# Minibinder substitutions against a Conidiobolus coronatus MIR domain-containing protein

Target sequence: MTWQVHPHVGDDHRVHIGSKICLKHLATGKHVRSSNASYPSGSGQQVIYAPANQPEHEDWWQVLGPEHQGNIGDVIRYGNEVRIHHMATSKWLHSHSIKSPSSGQNEVSAYGNEQQSDENDIWIVEKADGGSNNDEWNANDVFILKHKSTGAYLHSHNIQIDIGGLVGNEVTTFDGQREDENNQFGTRFG

Starting binder: LPPLSEAALRRLSERQEAAQREAERQGGDGAIYAFLDSLSAHERQAVGQYRLRQMRRQQRRRQQ

Backbone model:
Amino acid sequence: MTWQVHPHVGDDHRVHIGSKICLKHLATGKHVRSSNASYPSGSGQQVIYAPANQPEHEDWWQVLGPEHQGNIGDVIRYGNEVRIHHMATSKWLHSHSIKSPSSGQNEVSAYGNEQQSDENDIWIVEKADGGSNNDEWNANDVFILKHKSTGAYLHSHNIQIDIGGLVGNEVTTFDGQREDENNQFGTRFG
Amino acid sequence: LPPLSEAALRRLSERQEAAQREAERQGGDGAIYAFLDSLSAHERQAVGQYRLRQMRRQQRRRQQ
């Protein structure tokens, strides 16, 4: 990994470019994880799933701007575009139009590397209550991640998947109602 | 339509793996989209189920 982690000290709860975060699915309490195993169907890309109520080593992500945009330490505002880098495997949180066989929703994967990122790695961070553009993204907020290319929302549900013995709730992007409770995430700093 | 043979499913799975490697070489999802679009809905479902079965077979062998 070539990016410095933005340190969080004191009572600064704002999410910055470079922040180390987890992605907690609020309705289930599970954290978005990636592990070094590949989907057998769909894209064949690295698996994303939500197995545990407590974050572990593979649950940490670094928030970055789109390629060549933003500086480490910049405060992120709602409506901004971000990429979400898996710290344990150096791949990007990624989605596309390929459907999961488990739910029929859009597959979410970890894909690429530090030098290889594409438009399907870009997410728009939104405040869950429909808040104002330009509000600062705070760790104590409920937020939504909208996939820029498809307009679908990062989502999880109580459909379990089992990929090579890795068991957890499925994580997808969902093109239904924005207000769906399964689109709502929280975070804390690592 | 009749079920695809195991040999045909193996060949589709090999083609999928080749498309995955090509997508990684080019970047993006283009080669995977192209591969999946070249299949009928029946073929897409069948190769997906075949690959899931092969993964489960491999898991069972490791447990022994």

All structures and binding effects described here come from computation, not from measurement.

## Mutant 1

Binder Gln16 to Glu, Gln20 to Glu and Gln59 to Asp replace neutral amides with acids. In the parent sequence, Gln16 hydrogen-bonds to the backbone of target Gly42, Gln20 lies against target Ser43 and Gly44, and Gln59 meets target Gly164. The mutant is expected to be a weaker binder, with no reliable pose. These uncharged patches may offer little compensation for burying carboxylates.

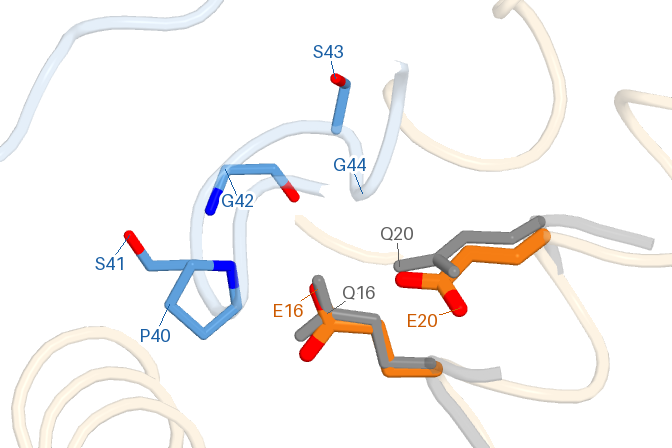
Gln20 to Glu and Gln16 to Glu, overlaid on the parent pose near target Gly42 to Gly44, with old side chains gray, new ones orange and target residues blue. Only one of the repeated predictions is pictured each time, with dashes for its possible hydrogen bonds; the text goes by what most predictions agree on, which may be fewer bonds.

## Mutant 2

The substitutions are Ala23 to His, Ile32 to Gln and Tyr33 to Met. The Ala23 backbone hydrogen-bonds to target Tyr111. Ile32 contacts target Ile98, while Tyr33 covers target His96 through Ile98 and bonds to the Ser97 backbone. The combination is predicted to diminish binding. Its placement is uncertain, but polar glutamine may suit Ile98 poorly.

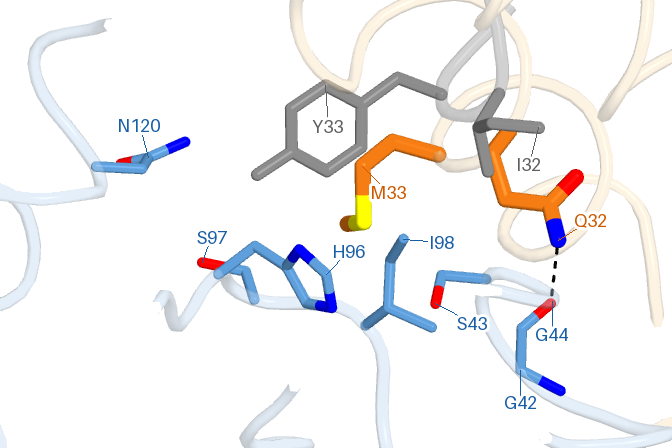
Tyr33 to Met and Ile32 to Gln near target His96, Ser97 and Ile98.

## Mutant 3

Ala23 to Pro accompanies Gln26 to Glu and Arg51 to Gln. Ala23 bonds to target Tyr111, Gln26 grazes target Gln116, and Arg51 rests on target Pro40, hydrogen-bonding to its backbone. These changes are expected to hurt, and no dependable pose emerges. Proline lacks a backbone NH and could distort helix 1.

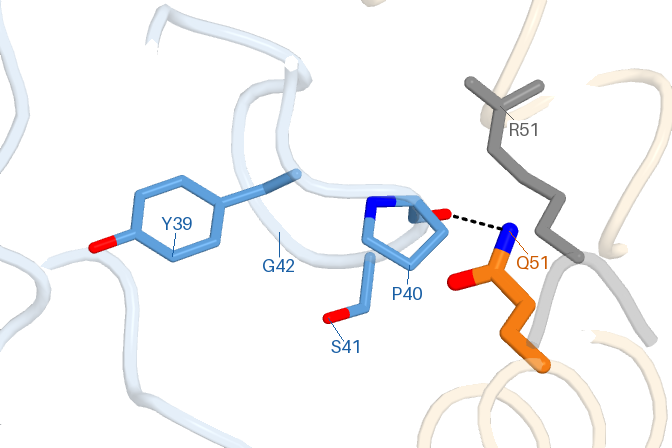
Arg51 to Gln beside target Pro40.

## Mutant 4

Glu24 to Asp, Ile32 to Leu and Tyr33 to Phe are chemically conservative. The Glu24 backbone bonds to target Gln116, and both other residues contact target Ile98, with Tyr33 also bonding to target Ser97. A weaker binder is expected. With its position unresolved, contacts cannot explain why.

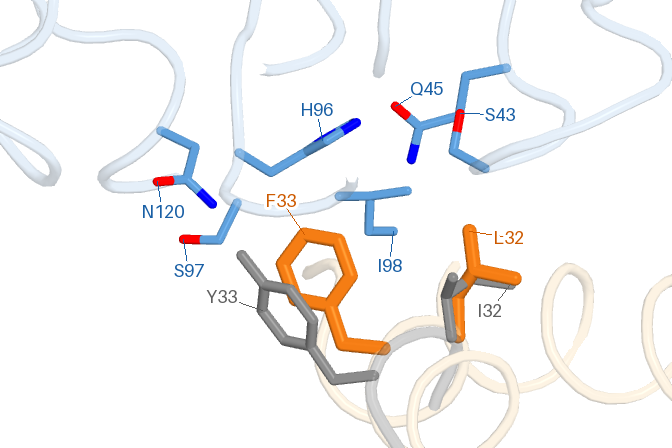
Tyr33 to Phe and Ile32 to Leu near target His96 to Ile98.

## Mutant 5

Gln20 to Met, Gly27 to Phe and Leu52 to Phe add nonpolar surface. Gln20 touches target Ser43 and Gly44, Gly27 in the loop brushes target Tyr111 and Gln116, and Leu52 in helix 3 meets target Pro40. Together they are predicted to boost binding greatly.

Met20 keeps the glutamine's contacts. Phe27 spreads across target Tyr111, Gly112, Gln116, Ser117 and Asp118, while Phe52 reaches target Pro40, Ser41, Pro101 and Ile163. Binder Gln45 gains a hydrogen bond to the target Pro101 backbone, although binder Gly28 loses one to target Asp118 and binder Met55 leaves target Gly164. Broader packing probably outweighs these losses, though no substitution can be credited alone. This mutant becomes the parent sequence.

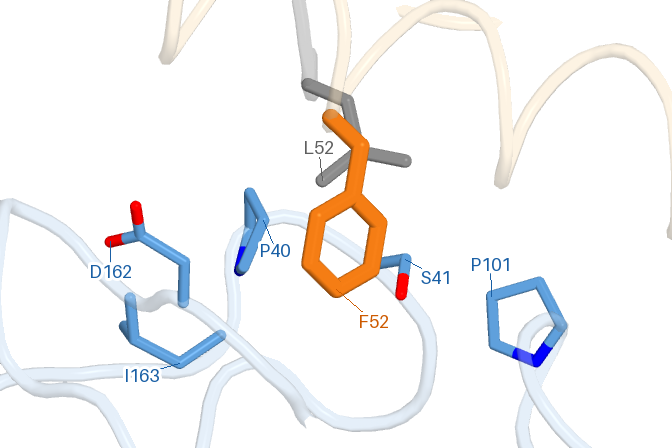
Leu52 to Phe among target Pro40, Ser41, Pro101 and Ile163.

## Mutant 6

This mutant combines Glu24 to Tyr, Phe27 to Met and Met55 to Gln. Glu24 now lacks a steady partner, Phe27 covers the target's Tyr111 patch, and Met55 contacts target Pro40 and Ile163. The set is expected to hurt badly. Tyr24 only skims Tyr111, Met27 retains just target Gln116, and Gln55 trades Ile163 for a bond to the target Gly164 backbone. Lost packing is the likely cost.

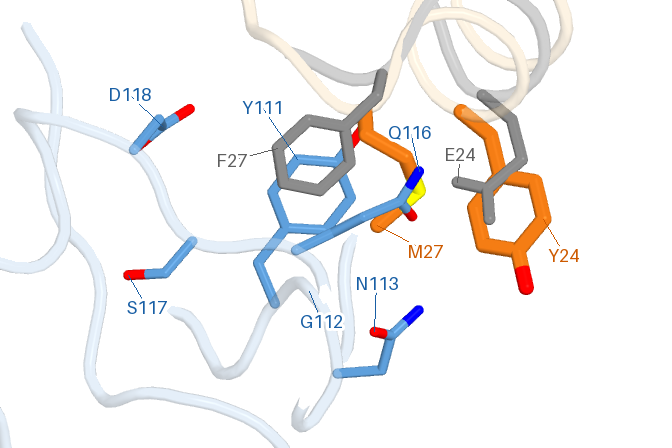
Phe27 to Met and Glu24 to Tyr near target Tyr111 and Gln116.

## Mutant 7

Phe27 to Gly comes with Ile32 to Val and binder Gln45 to Glu. Phe27 lies on the target's Tyr111 patch, Ile32 touches target Ser43 and Ile98, and Gln45 bonds to target Pro101. The mutant is expected to be a much weaker binder. Gly27 and Val32 make only glancing contacts, and Glu45 makes no steady one. The smaller residues probably leave gaps, and a carboxylate cannot donate a hydrogen bond to a backbone carbonyl.

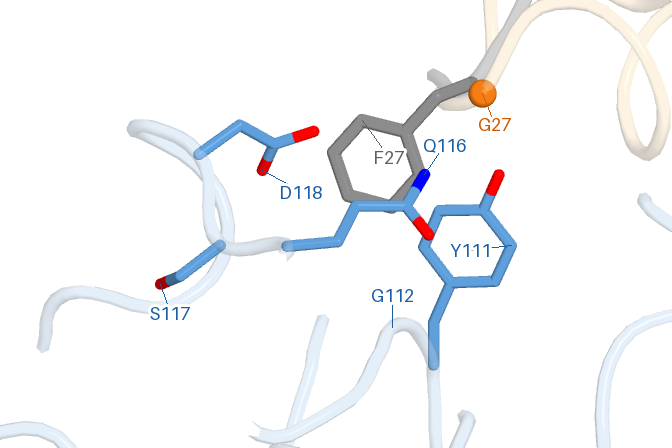
Phe27 to Gly opposite target Tyr111, Gln116 and Asp118.

## Mutant 8

Here the substitutions are Met20 to Leu, Asp29 to Glu and Gly48 to Arg. Met20 contacts target Ser43 and Gly44, and Gly48 grazes target Ser41 and Pro101. Asp29, in helix 2, hydrogen-bonds to target Gln45, His94, His96 and Asn120. The changes are predicted to diminish binding sharply, leaving no trustworthy pose. Glutamate may be too long for that network, and arginine may crowd the interface.

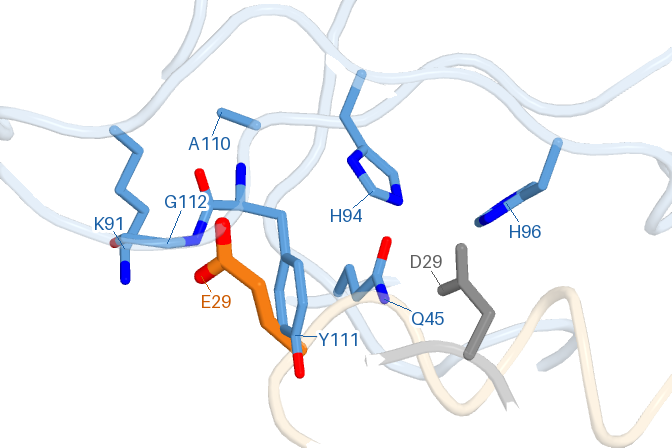
Asp29 to Glu, overlaid on the parent pose near target Gln45, His94 and His96.

## Mutant 9

Helix 3 receives Gln45 to Asp, Gly48 to Tyr and Gln59 to Arg. Binder Gln45 and Gly48 adjoin target Pro101, and Gln59 rests on target Gly164. A far weaker binder is expected. Its location is unclear, but aspartate cannot replace the amide donor, and tyrosine may need more room than position 48 offers.

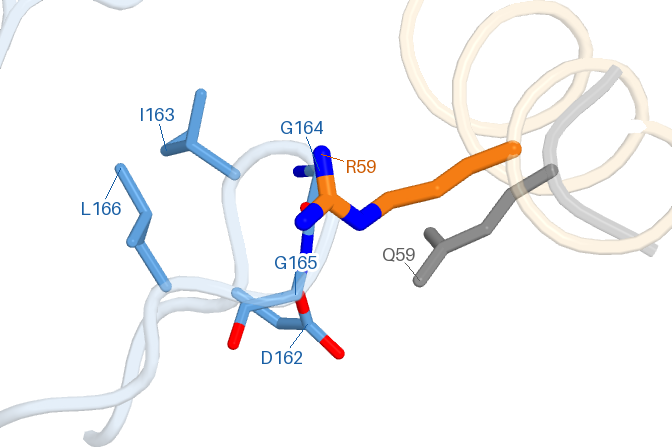
Gln59 to Arg, overlaid on the parent pose near target Ile163 to Gly165.

## Mutant 10

Ile32 to His joins Gly48 to Phe and Phe52 to Met. Ile32 meets target Ser43 and Ile98, Gly48 skims target Ser41 and Pro101, and Phe52 spans target Pro40, Ser41, Pro101 and Ile163. These substitutions are expected to hurt considerably.

His32 keeps only Ile98 and Met52 only Pro101, while Phe48 contacts target Lys99 through Pro101. Binder Gln16, Met20 and Leu36 lose target Gly42, Gly44 and Ile98, respectively. Such scattered losses suggest that the binder shifts, perhaps to accommodate the ring at 48.

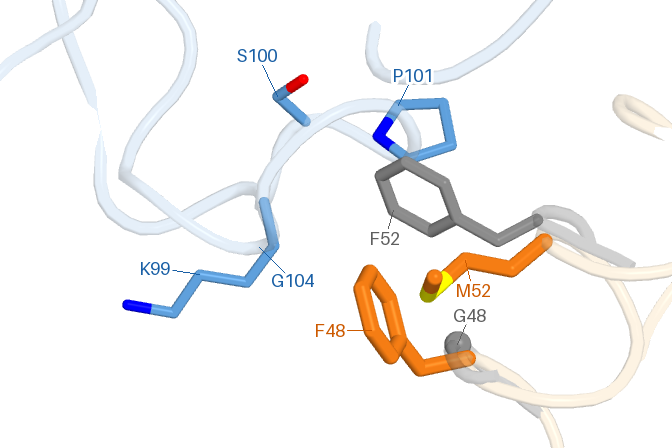
Phe52 to Met and Gly48 to Phe near target Lys99 to Pro101, with the parent overlaid on the new pose.

## Mutant 11

The changes are Phe27 to Asn, Gly28 to Trp and Tyr33 to Gln. Phe27 covers the target's Tyr111 patch, the Gly28 backbone bonds to Tyr111, and Tyr33 lies along target His96 to Ile98. They are predicted to diminish binding substantially. Trp28 preserves the backbone bond, but Asn27 touches only target Gln116 and Gln33 only target Ser97. Binder Ile32 also leaves Ile98, and binder Gln45 loses its bond to target Pro101. Reduced packing is a plausible cause.

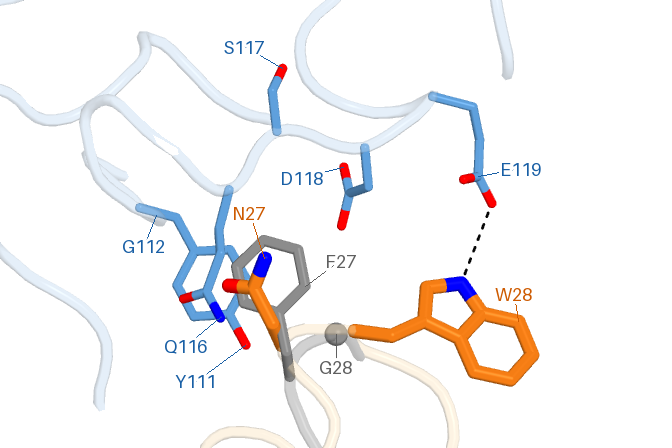
Phe27 to Asn and Gly28 to Trp near target Tyr111 and Gln116.

## Mutant 12

Met20 to Ser, Glu24 to Met and Phe27 to Met alter a residue against target Ser43 and Gly44, one without a steady partner, and the ring on target Tyr111. The mutant is expected to be a much weaker binder and cannot be placed reliably. Flexible methionine may again be a poor replacement for a flat ring.

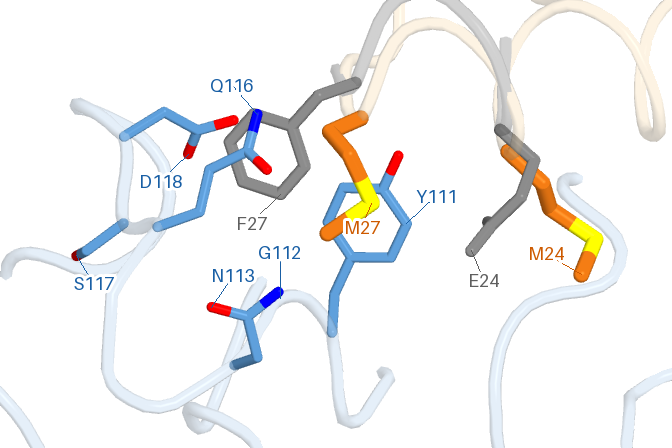
Phe27 to Met and Glu24 to Met near target Tyr111 and Gln116.

## Mutant 13

Phe27 to Gly, Leu36 to Arg and Gln59 to Glu affect contacts with the target's Tyr111 patch, Ile98 and Gly164, respectively. The combination is expected to hurt severely. No convincing pose remains, possibly because it removes the ring and brings charges to two uncharged surfaces.

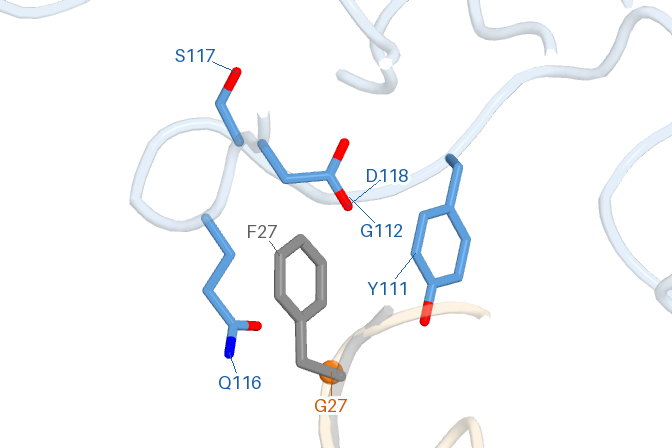
Phe27 to Gly, overlaid on the parent pose near target Tyr111 and Gln116.

## Mutant 14

Phe27 to Tyr adds a hydroxyl to the ring on target Tyr111, while Tyr33 to Ser and Leu36 to Met change two neighbors of target Ile98. The set is predicted to diminish binding markedly, and the pose is uncertain. The hydroxyl may fit poorly, or serine may be too short to reach Ile98.

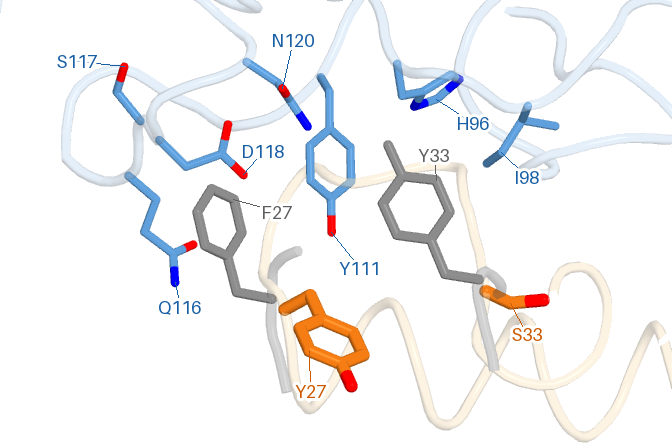
Tyr33 to Ser and Phe27 to Tyr, overlaid on the parent pose near target Ile98 and Tyr111.

## Mutant 15

This mutant carries Tyr33 to Glu, Val47 to Leu and Phe52 to Met. Tyr33 covers target His96 to Ile98, Val47 has no steady partner, and Phe52 spans target Pro40, Ser41, Pro101 and Ile163. The substitutions are expected to help.

Glu33 touches only Ile98, Leu47 still lacks a steady contact, and Met52 retains Pro40 and Ile163. Binder Leu36 gains target Gly42, binder Gln49 bonds to the Pro101 backbone, and binder Met20 loses target Gly44. The helices may settle more favorably, but the contacts do not fully explain the gain. Met52 also appears in mutant 10, so its effect may depend on its neighbors. This mutant becomes the parent sequence.

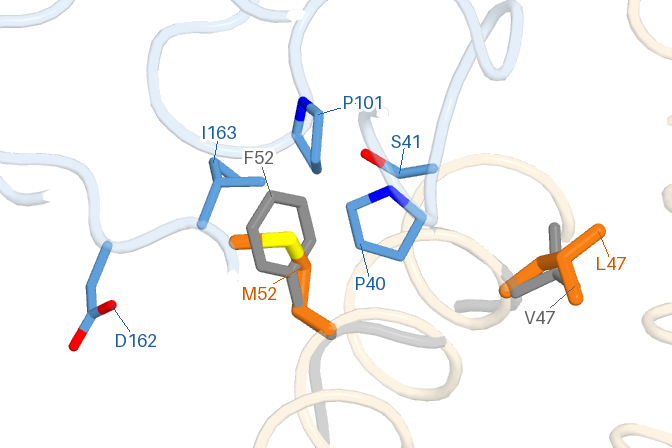
Phe52 to Met and Val47 to Leu, shown with target Pro40, Pro101 and Ile163.

## Mutant 16

Gln16 to Val accompanies Met20 to Trp and Gln59 to Glu. Gln16 bonds to the target Gly42 backbone, Met20 touches target Ser43, and Gln59 contacts target Gly164 and now bonds to the Gly165 backbone. A far weaker binder is expected, with no dependable pose. Valine has no side-chain donor, glutamate loses one, and tryptophan may be too bulky.

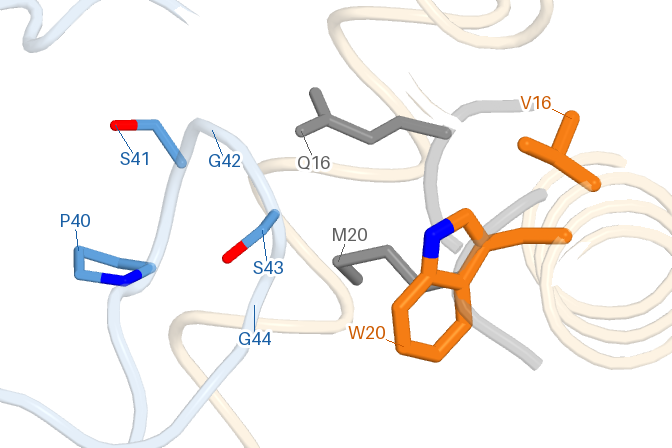
Met20 to Trp and Gln16 to Val near target Gly42 to Gly44.

## Mutant 17

The substitutions are Asp29 to Leu, Glu33 to Arg and Gly48 to His. Asp29 bonds to target Gln45, His94, His96 and Asn120, Glu33 meets target Ile98, and Gly48 brushes target Ser41 and Pro101. They are predicted to diminish binding greatly. The placement is unresolved, but leucine cannot sustain the polar network, and histidine may crowd position 48.

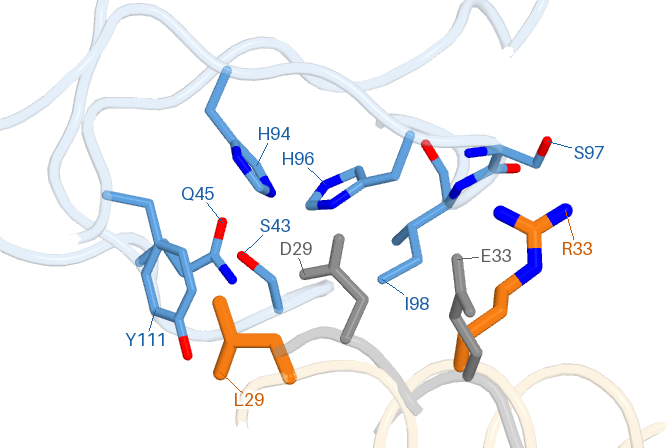
Asp29 to Leu and Glu33 to Arg, overlaid on the parent pose near target His94, His96 and Ile98.

## Mutant 18

Phe27 to Tyr joins Arg51 to Ile and Met55 to Arg. Phe27 covers the target's Tyr111 patch, Arg51 bonds to the target Pro40 backbone, and Met55 contacts Pro40 and target Ile163. These changes are expected to hurt badly, and no reliable pose results. Isoleucine cannot make arginine's side-chain hydrogen bonds, and a charge at 55 may suit its nonpolar neighbors poorly.

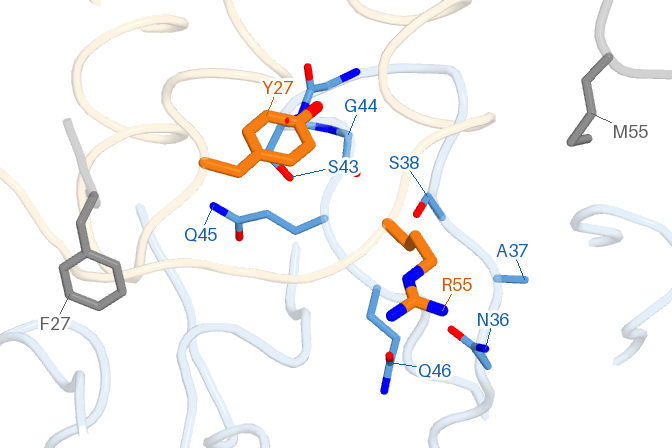
Phe27 to Tyr and Met55 to Arg, overlaid on the parent pose, with target Asn36 to Ser38 and Gly42 to Gln46 drawn.

## What the predictions favor

Mutant 15 is the best design overall. It has a confidently modelled interface and is expected to be a much stronger binder than the starting sequence. It carries Gln20 to Met, Gly27 to Phe, Tyr33 to Glu, Val47 to Leu and Leu52 to Met.

Final binder: LPPLSEAALRRLSERQEAAMREAERQFGDGAIEAFLDSLSAHERQALGQYRMRQMRRQQRRRQQ

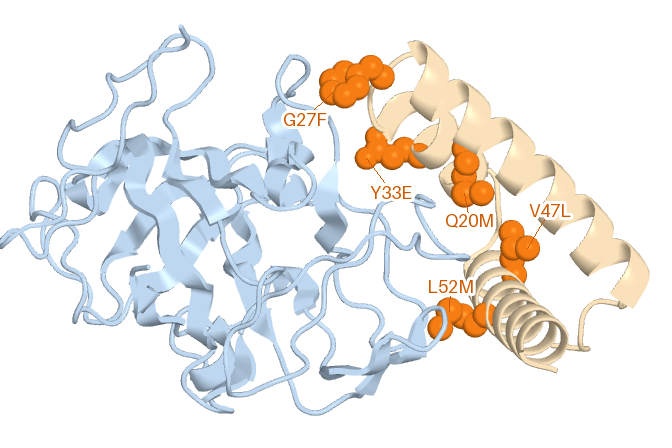
The final complex, with the target pale blue, the binder pale orange and side chains that differ from the start as orange spheres.

Because substitutions always come in groups, preferences at single positions remain inferences. The predictions favor phenylalanine at binder position 27, against the target's Tyr111 patch, and aspartate at 29, bonding to target Gln45, His94, His96 and Asn120 despite the like charge of nearby target Asp118.

They also favor nonpolar packing: binder Met20 and Ile32 on target Ser43, Leu36 on target Gly42 and Ile98, and Met52 and Met55 on target Pro40 and Ile163. Positions 33 and 52 need not be aromatic, and glutamate serves at 33. Binder Gln16, Gln45, Gln49, Arg51 and Gln59 supply hydrogen bonds to the target backbone.

The changes to avoid are replacing Phe27 or Asp29, putting acids at binder positions 16, 45 or 59, and adding bulk at Gly48. Every mutant with one of these is expected to be a weaker binder than its parent.